The surface covered by the nanobody spanned two helices, the loop between them and the neighbouring strands of a winged helix-turn-helix domain-containing protein from Snodgrassella. The structures and binding effects described here were all computed rather than measured, and they may be mistaken.

Target sequence: MTTKAAQTIQILEYMRAGNSITPIEALQLFGCMRLGARIYDLKQDGHVINTLMVKDEKSGVRYARYSLASLD

Starting nanobody, numbered sequentially along the chain: EVQLVESGGGLVQAGGSLGLSCSASGLTSSLLITGWYRQAPGKQREFVARIFSNGFLEYADTVKGRFTISRDNAKNTVYLQMNSLKPEDTAVYYCSSYSRGGSTYWGQGTLVTVSS

Modelled complex:
Amino acid sequence: MTTKAAQTIQILEYMRAGNSITPIEALQLFGCMRLGARIYDLKQDGHVINTLMVKDEKSGVRYARYSLASLD
Amino acid sequence: EVQLVESGGGLVQAGGSLGLSCSASGLTSSLLITGWYRQAPGKQREFVARIFSNGFLEYADTVKGRFTISRDNAKNTVYLQMNSLKPEDTAVYYCSSYSRGGSTYWGQGTLVTVSS
Repeated sequence: MTTKAAQTIQILEYMRAGNSITPIEALQLFGCMRLGARIYDLKQDGHVINTLMVKDEKSGVRYARYSLASLD
Repeated sequence: EVQLVESGGGLVQAGGSLGLSCSASGLTSSLLITGWYRQAPGKQREFVARIFSNGFLEYADTVKGRFTISRDNAKNTVYLQMNSLKPEDTAVYYCSSYSRGGSTYWGQGTLVTVSS
């Protein structure tokens, strides 16, 4: 199993357990430096994923928070 | 067996403050993340705040500047201080954690009602 495939599974299972995930979480928990790419892969596999764009008003940095759309 | 128990919910007027706590028991491995989600009736559960074992914090945009998450490791307790409360903050608040062993745990929830 490739590192990308292992990370994709970990991220999916994390979200399936009810968590949202951000790039910092993916890095800290799973060593994933490219959460967006893993989310793209999950979407290609048919998962419906909510994306909430978050902006830090002080710094202007934008990042995404992802969650599975169909948990509830 | 790990159990998360929330407390501190209640009725508060808009503009007021309320403190929530989440106590963990039965730990067999360290918790990497502990945090809070909330769910209003008829809506999806949404992220509120979380604290990482290394001290990093994350907040939802809707609560930044008003809510503060903190941790007391000696008590295995995570706190959510909610200030400047608004009616749209009304929800059941759930504590959640993710362990080094790869498991996610959820509390039973505590109701926060903010009246105008």

On the target's helices, Y14, L29 and F30 formed a hydrophobic patch beside the acidic E25. The nanobody met this area with L32 and I33 of CDR1, R50 and F52 of CDR2, and Y98 of CDR3, while its framework reached both the target's loop at G18 to S20 and the strand residues V54 and R65. Each variant was compared with the template, the best design up to that point. Substitutions always refer to the nanobody.

E58->Y came out far behind in the prediction and was discarded. In CDR2, the glutamate had hydrogen bonded to target T22 and rested against T22 and I24, although it lay near the like charge of target E25. The tyrosine variant could not be placed reliably, which suggested that removing a possible repulsion did not make up for losing the carboxylate.

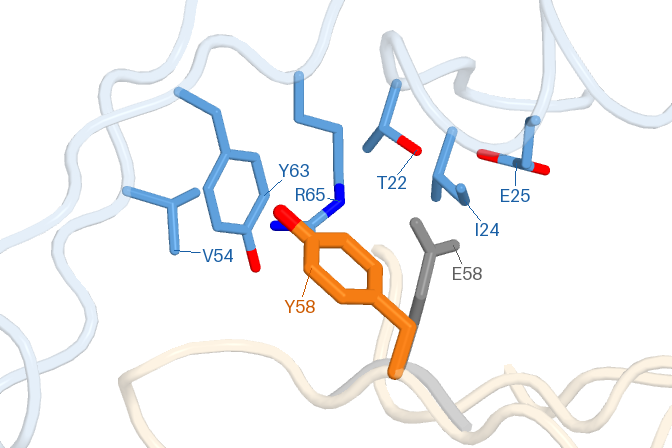
E58->Y laid onto the template's pose near target T22, I24, E25 and R65, with the old side chain gray, the new one orange and target residues blue. Each close-up shows one of several predicted models, with close polar atoms joined by dashes; the discussion ignores those that don't recur across predictions.

With F52->L + Y59->R, both in CDR2, predicted affinity was higher, and this variant became the template. Leucine kept the phenylalanine's packing against target E25 and Q28. Y59 had only grazed target R65, whereas arginine formed a salt bridge with target E57, which framework K64 now touched as well. The new charge pair was a plausible source of the gain, but the substitutions were not tested separately.

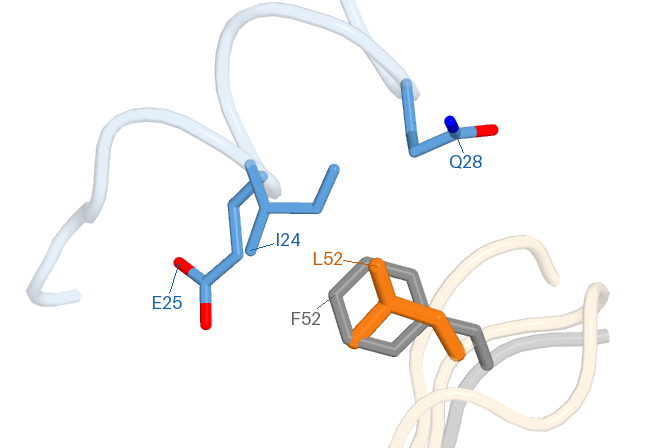
F52->L beside target I24, E25 and Q28.

E58->I gave a much lower predicted affinity and was not kept. In the new template, E58 formed a salt bridge with target R65 in addition to its hydrogen bond to T22. Isoleucine could supply neither interaction, a likely reason why the binding mode became uncertain.

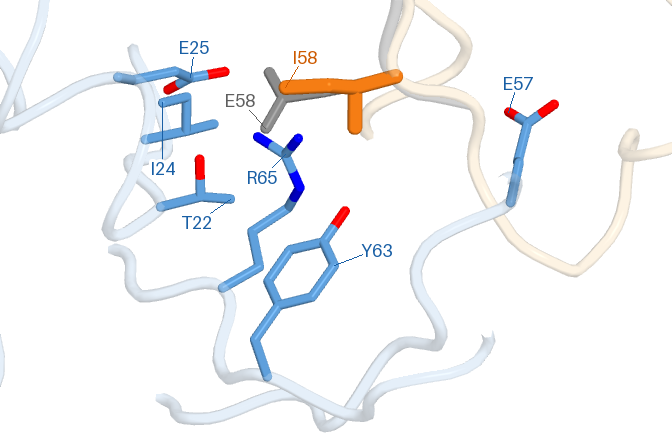
E58->I laid onto the template's pose near target T22, E25 and R65.

The variant I33->W + T104->Q fell far behind in the prediction, with no dependable model of the complex. I33 had packed against target E25 and L29, while T104 in CDR3 had touched target A17 and hydrogen bonded to N19. Both replacements were larger and may have crowded the interface, though either could have been responsible.

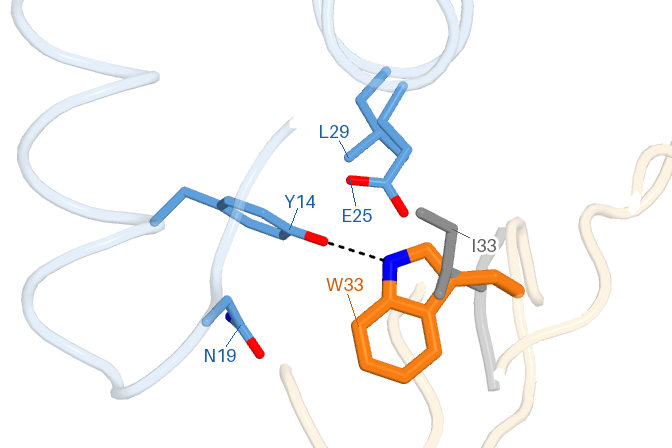
I33->W among target Y14, N19, E25 and L29.

Predicted affinity was lower for Y98->F, so the tyrosine stayed. Both rings sat against target Y14, L29 and F30, and the contacts therefore did not explain the difference. The missing hydroxyl apparently mattered even on this hydrophobic patch.

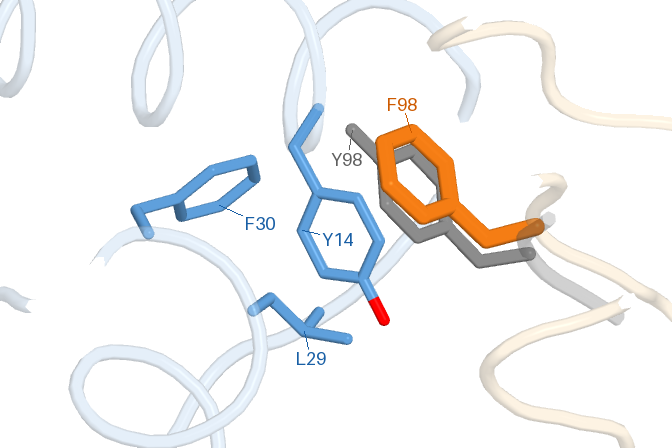
Y98->F against target Y14, L29 and F30.

R59->T + T104->L came out well behind the template in the prediction. Threonine lacked the charge and reach that had paired R59 with target E57, and a leucine side chain could not repeat the hydrogen bond from T104 to target N19. No reliable pose emerged, and the cost could not be divided between the two positions.

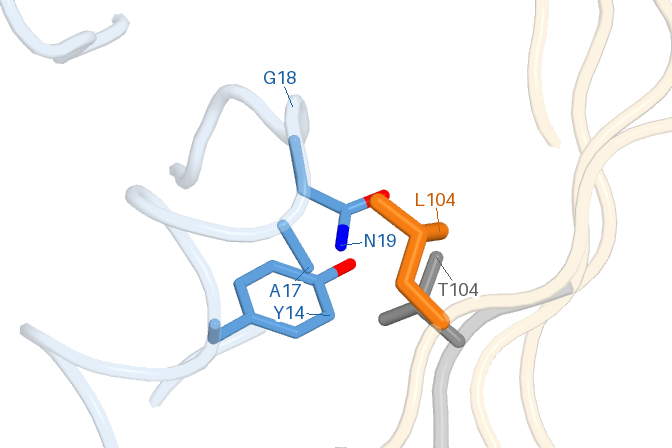
T104->L laid onto the template's pose near target A17, G18 and N19.

For I33->Q + E58->M, predicted affinity dropped steeply. The pair put a polar amide where isoleucine had met target L29, and a nonpolar chain where glutamate had engaged target T22 and R65. The resulting model was too uncertain to interpret, but the earlier single substitutions suggested that losing E58 could have been enough.

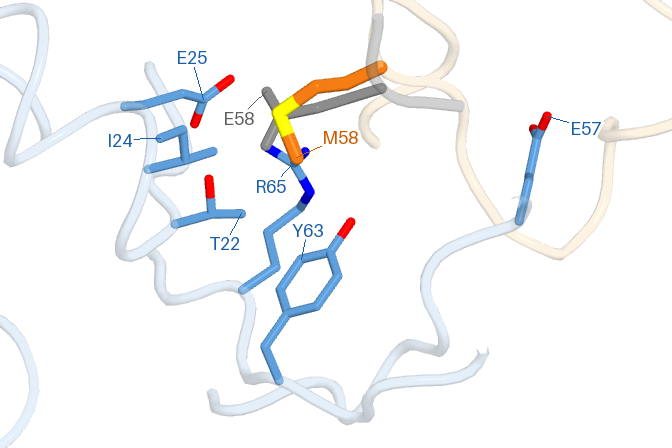
E58->M near target T22, E25 and R65.

L32->F + E58->N likewise finished far behind in the prediction, without a trustworthy pose. L32 had packed on target L29, and phenylalanine added bulk there. Asparagine could in principle hydrogen bond to target T22, but it was shorter than glutamate and offered R65 no charge. With E58 also changed, little could be learned about position 32.

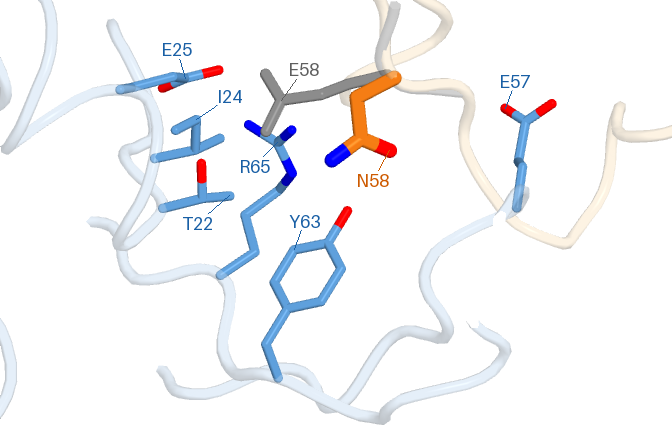
E58->N laid onto the template's pose near target T22, E25 and R65.

Combining L52->G + R59->S made predicted affinity much lower. Neither small residue kept a consistent contact with the target, so the packing on E25 and Q28 and the salt bridge to E57 disappeared together. Nanobody E58 also stopped packing against target E25. CDR2 seemed to need side chains long enough to reach the surface at one or both positions.

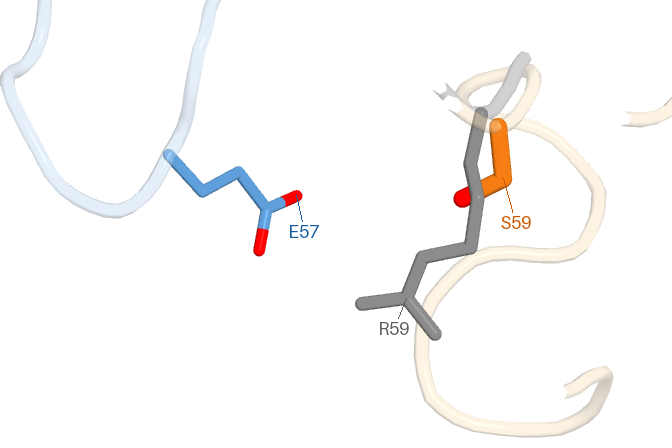
R59->S near target E57.

The prediction put I33->Y + L52->Y far behind, and the nanobody's placement was unclear. Both original side chains had rested on the target helix carrying E25, Q28 and L29. Two phenolic rings may have been too much for that shared space, although position 52 had accommodated phenylalanine in the starting design.

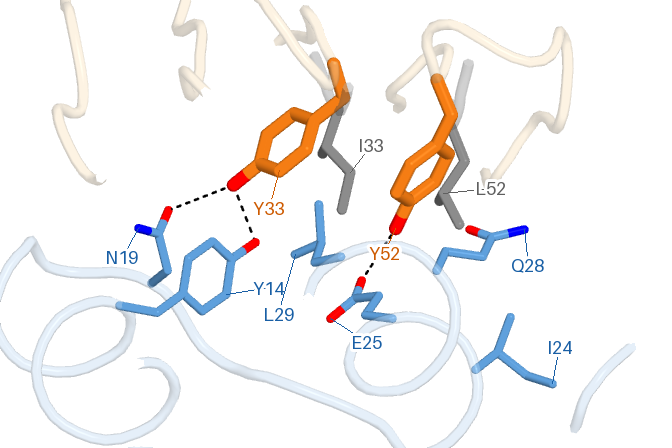
I33->Y + L52->Y around target Y14, E25, Q28 and L29.

E58->N + R59->H had a far lower predicted affinity, and the template was again retained. These neighbours had formed salt bridges of opposite polarity, with target R65 and E57 respectively. Asparagine and a mostly neutral histidine were poor substitutes for those charges, which probably explained the lack of a convincing complex.

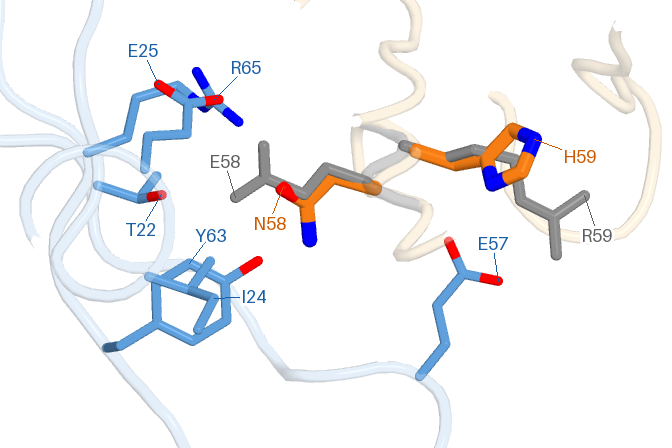
E58->N + R59->H laid onto the template's pose near target T22, E57 and R65.

I33->A came out far ahead in the prediction and became the template. Alanine gave up the packing on target E25 and only brushed L29. Nearby, nanobody R50 lost its hydrogen bonds to target Y14 and the S20 backbone, and framework Y37 exchanged a hydrogen bond to S20 for one to N19. A net loss of contacts did not account for the gain, but the β-branched isoleucine may have fitted awkwardly.

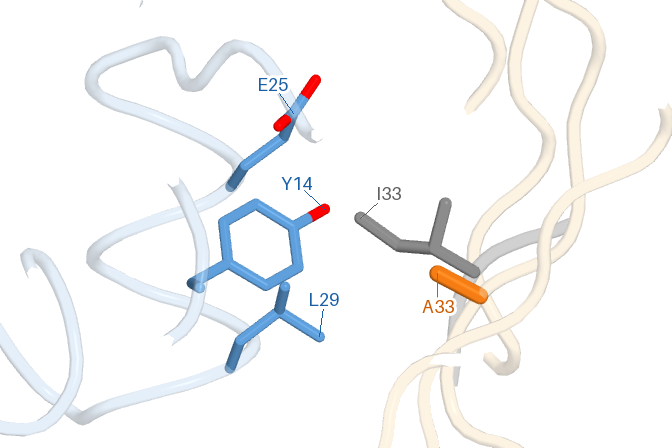
I33->A beside target Y14, E25 and L29.

F56->I left predicted affinity essentially unchanged and was not carried forward. Either side chain at this CDR2 position packed against target I24, suggesting that the contact called for hydrophobic surface more than for an aromatic ring.

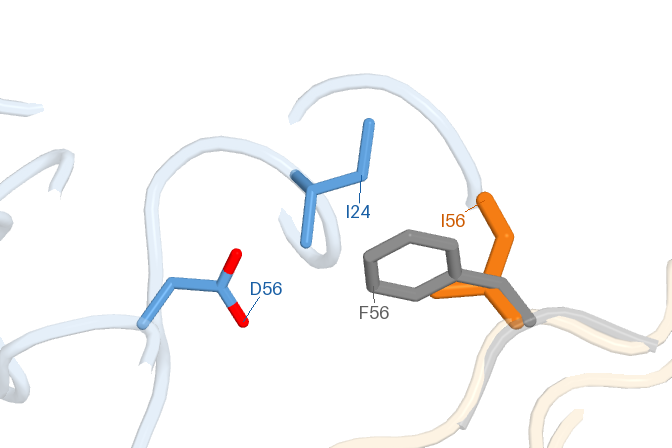
F56->I near target I24 and D56.

With E58->R + Y98->F, the variant trailed far behind in the prediction and had no well-defined pose. Arginine might have complemented target E25, but it replaced the salt bridge to R65 with a likely repulsion. Y98->F had already been unfavourable alone, so the charge reversal could not be assigned the whole loss.

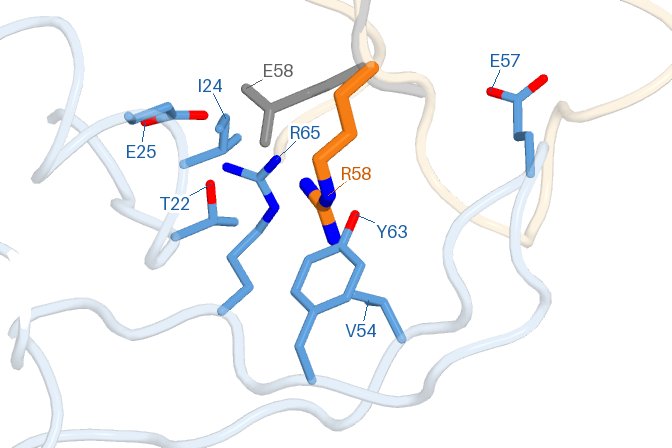
E58->R laid onto the template's pose near target T22, E25, E57 and R65.

A33->L + R50->N raised predicted affinity and was adopted as the template. Leucine restored packing on target E25 and L29 without a β-branch. R50 had formed a salt bridge with E25 but lay close to the positive target R65, whereas asparagine hydrogen bonded to E25 without that repulsion. Nanobody Y37 switched its hydrogen bond from N19 back to S20, and E58 packed on T22. Either substitution, or the two together, could have produced the gain.

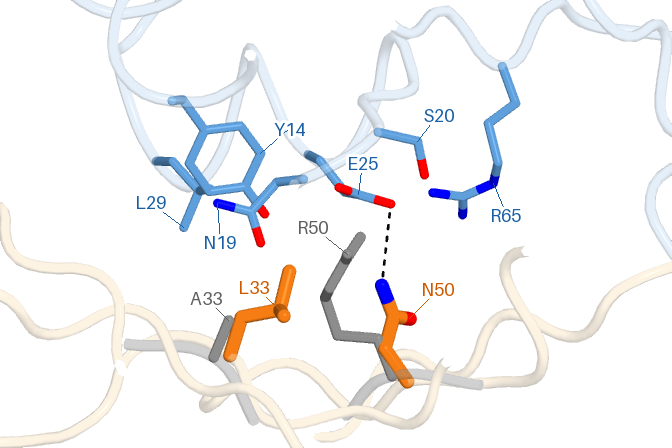
A33->L + R50->N among target Y14, E25, L29 and R65.

The variant L33->M + R59->Y came out about level in the prediction, and the template stood. Methionine packed on target Y14 instead of E25 and L29, tyrosine made only a glancing contact with target V54, and Y37 stopped packing on N19. The salt bridge to E57 was thus dispensable here, unless the methionine offset its loss.

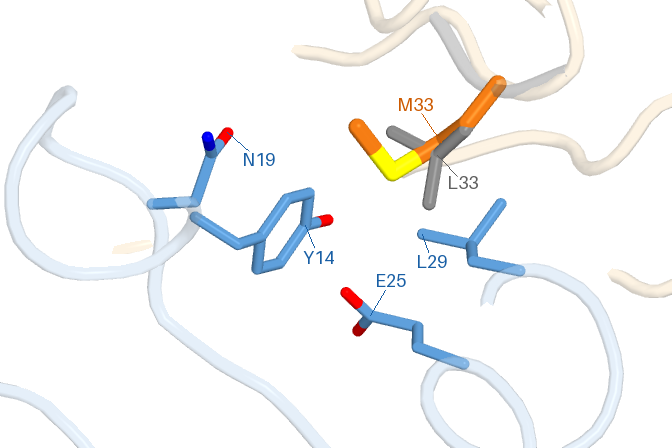
L33->M among target Y14, N19, E25 and L29.

For N50->R + R59->Y, predicted affinity was much lower, and the pair was rejected. R50 regained its salt bridge with target E25 and its hydrogen bonds to Y14 and the S20 backbone, but again approached R65. Y59 gave up the bridge to E57. Elsewhere, Y37 lost its packing on N19, E58 its packing on T22, and framework R45 its hydrogen bond to the G18 backbone. Since Y59 had been tolerated alongside M33, arginine at 50 was the likelier cause, perhaps through repulsion or crowding beside L33.

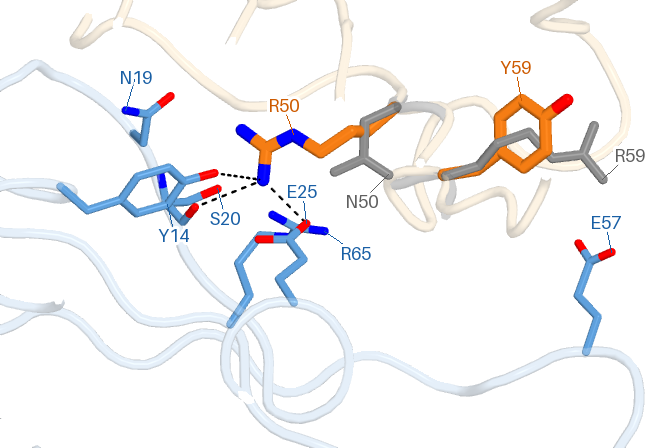
N50->R + R59->Y near target Y14, S20, E25, E57 and R65.

The best design overall carried I33->L + R50->N + F52->L + Y59->R. It came out far ahead of the starting nanobody in the prediction, with a confidently modelled interface.

Final sequence: EVQLVESGGGLVQAGGSLGLSCSASGLTSSLLLTGWYRQAPGKQREFVANILSNGFLERADTVKGRFTISRDNAKNTVYLQMNSLKPEDTAVYYCSSYSRGGSTYWGQGTLVTVSS

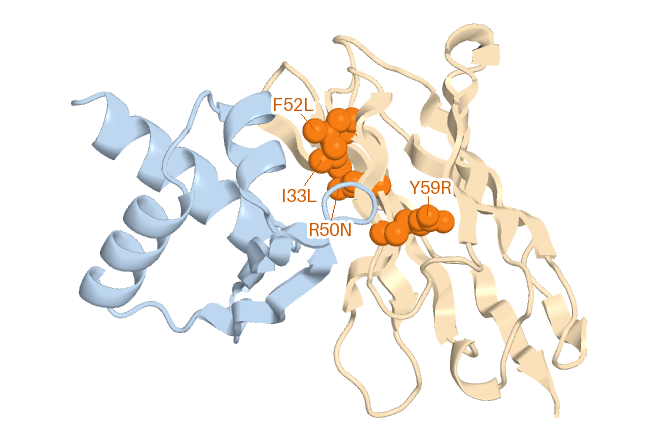
The final complex, with the target pale blue, the nanobody pale orange and the side chains that differ from the start shown as orange spheres.

Taken together, the predictions favoured above all a glutamate at nanobody position 58, facing target T22 and R65, since every variant that replaced it fell far behind. Along the target's E25 to L29 helix, they favoured leucine at 32 and 52, and alanine, leucine or possibly methionine at 33. Leucine at 33 did well with a neutral asparagine at 50 to hydrogen bond to E25. Tyrosine was preferred to phenylalanine at 98, against Y14, L29 and F30, while either hydrophobic residue tried at 56 served to cover I24. Arginine at 59 complemented target E57 but was not always required. T104 and the framework residues Y37, R45 and W106 held the target's A17 to S20 segment, although none was tested alone.

The changes to avoid, on less certain evidence because they came in pairs, were large aromatics at 33, shrinking 52 and 59 together, enlarging 104, and returning arginine to 50 beside L33. Additional contacts did not reliably raise predicted affinity on this surface, which appeared to reward side chains of fitting size and charges that suited both E25 and R65.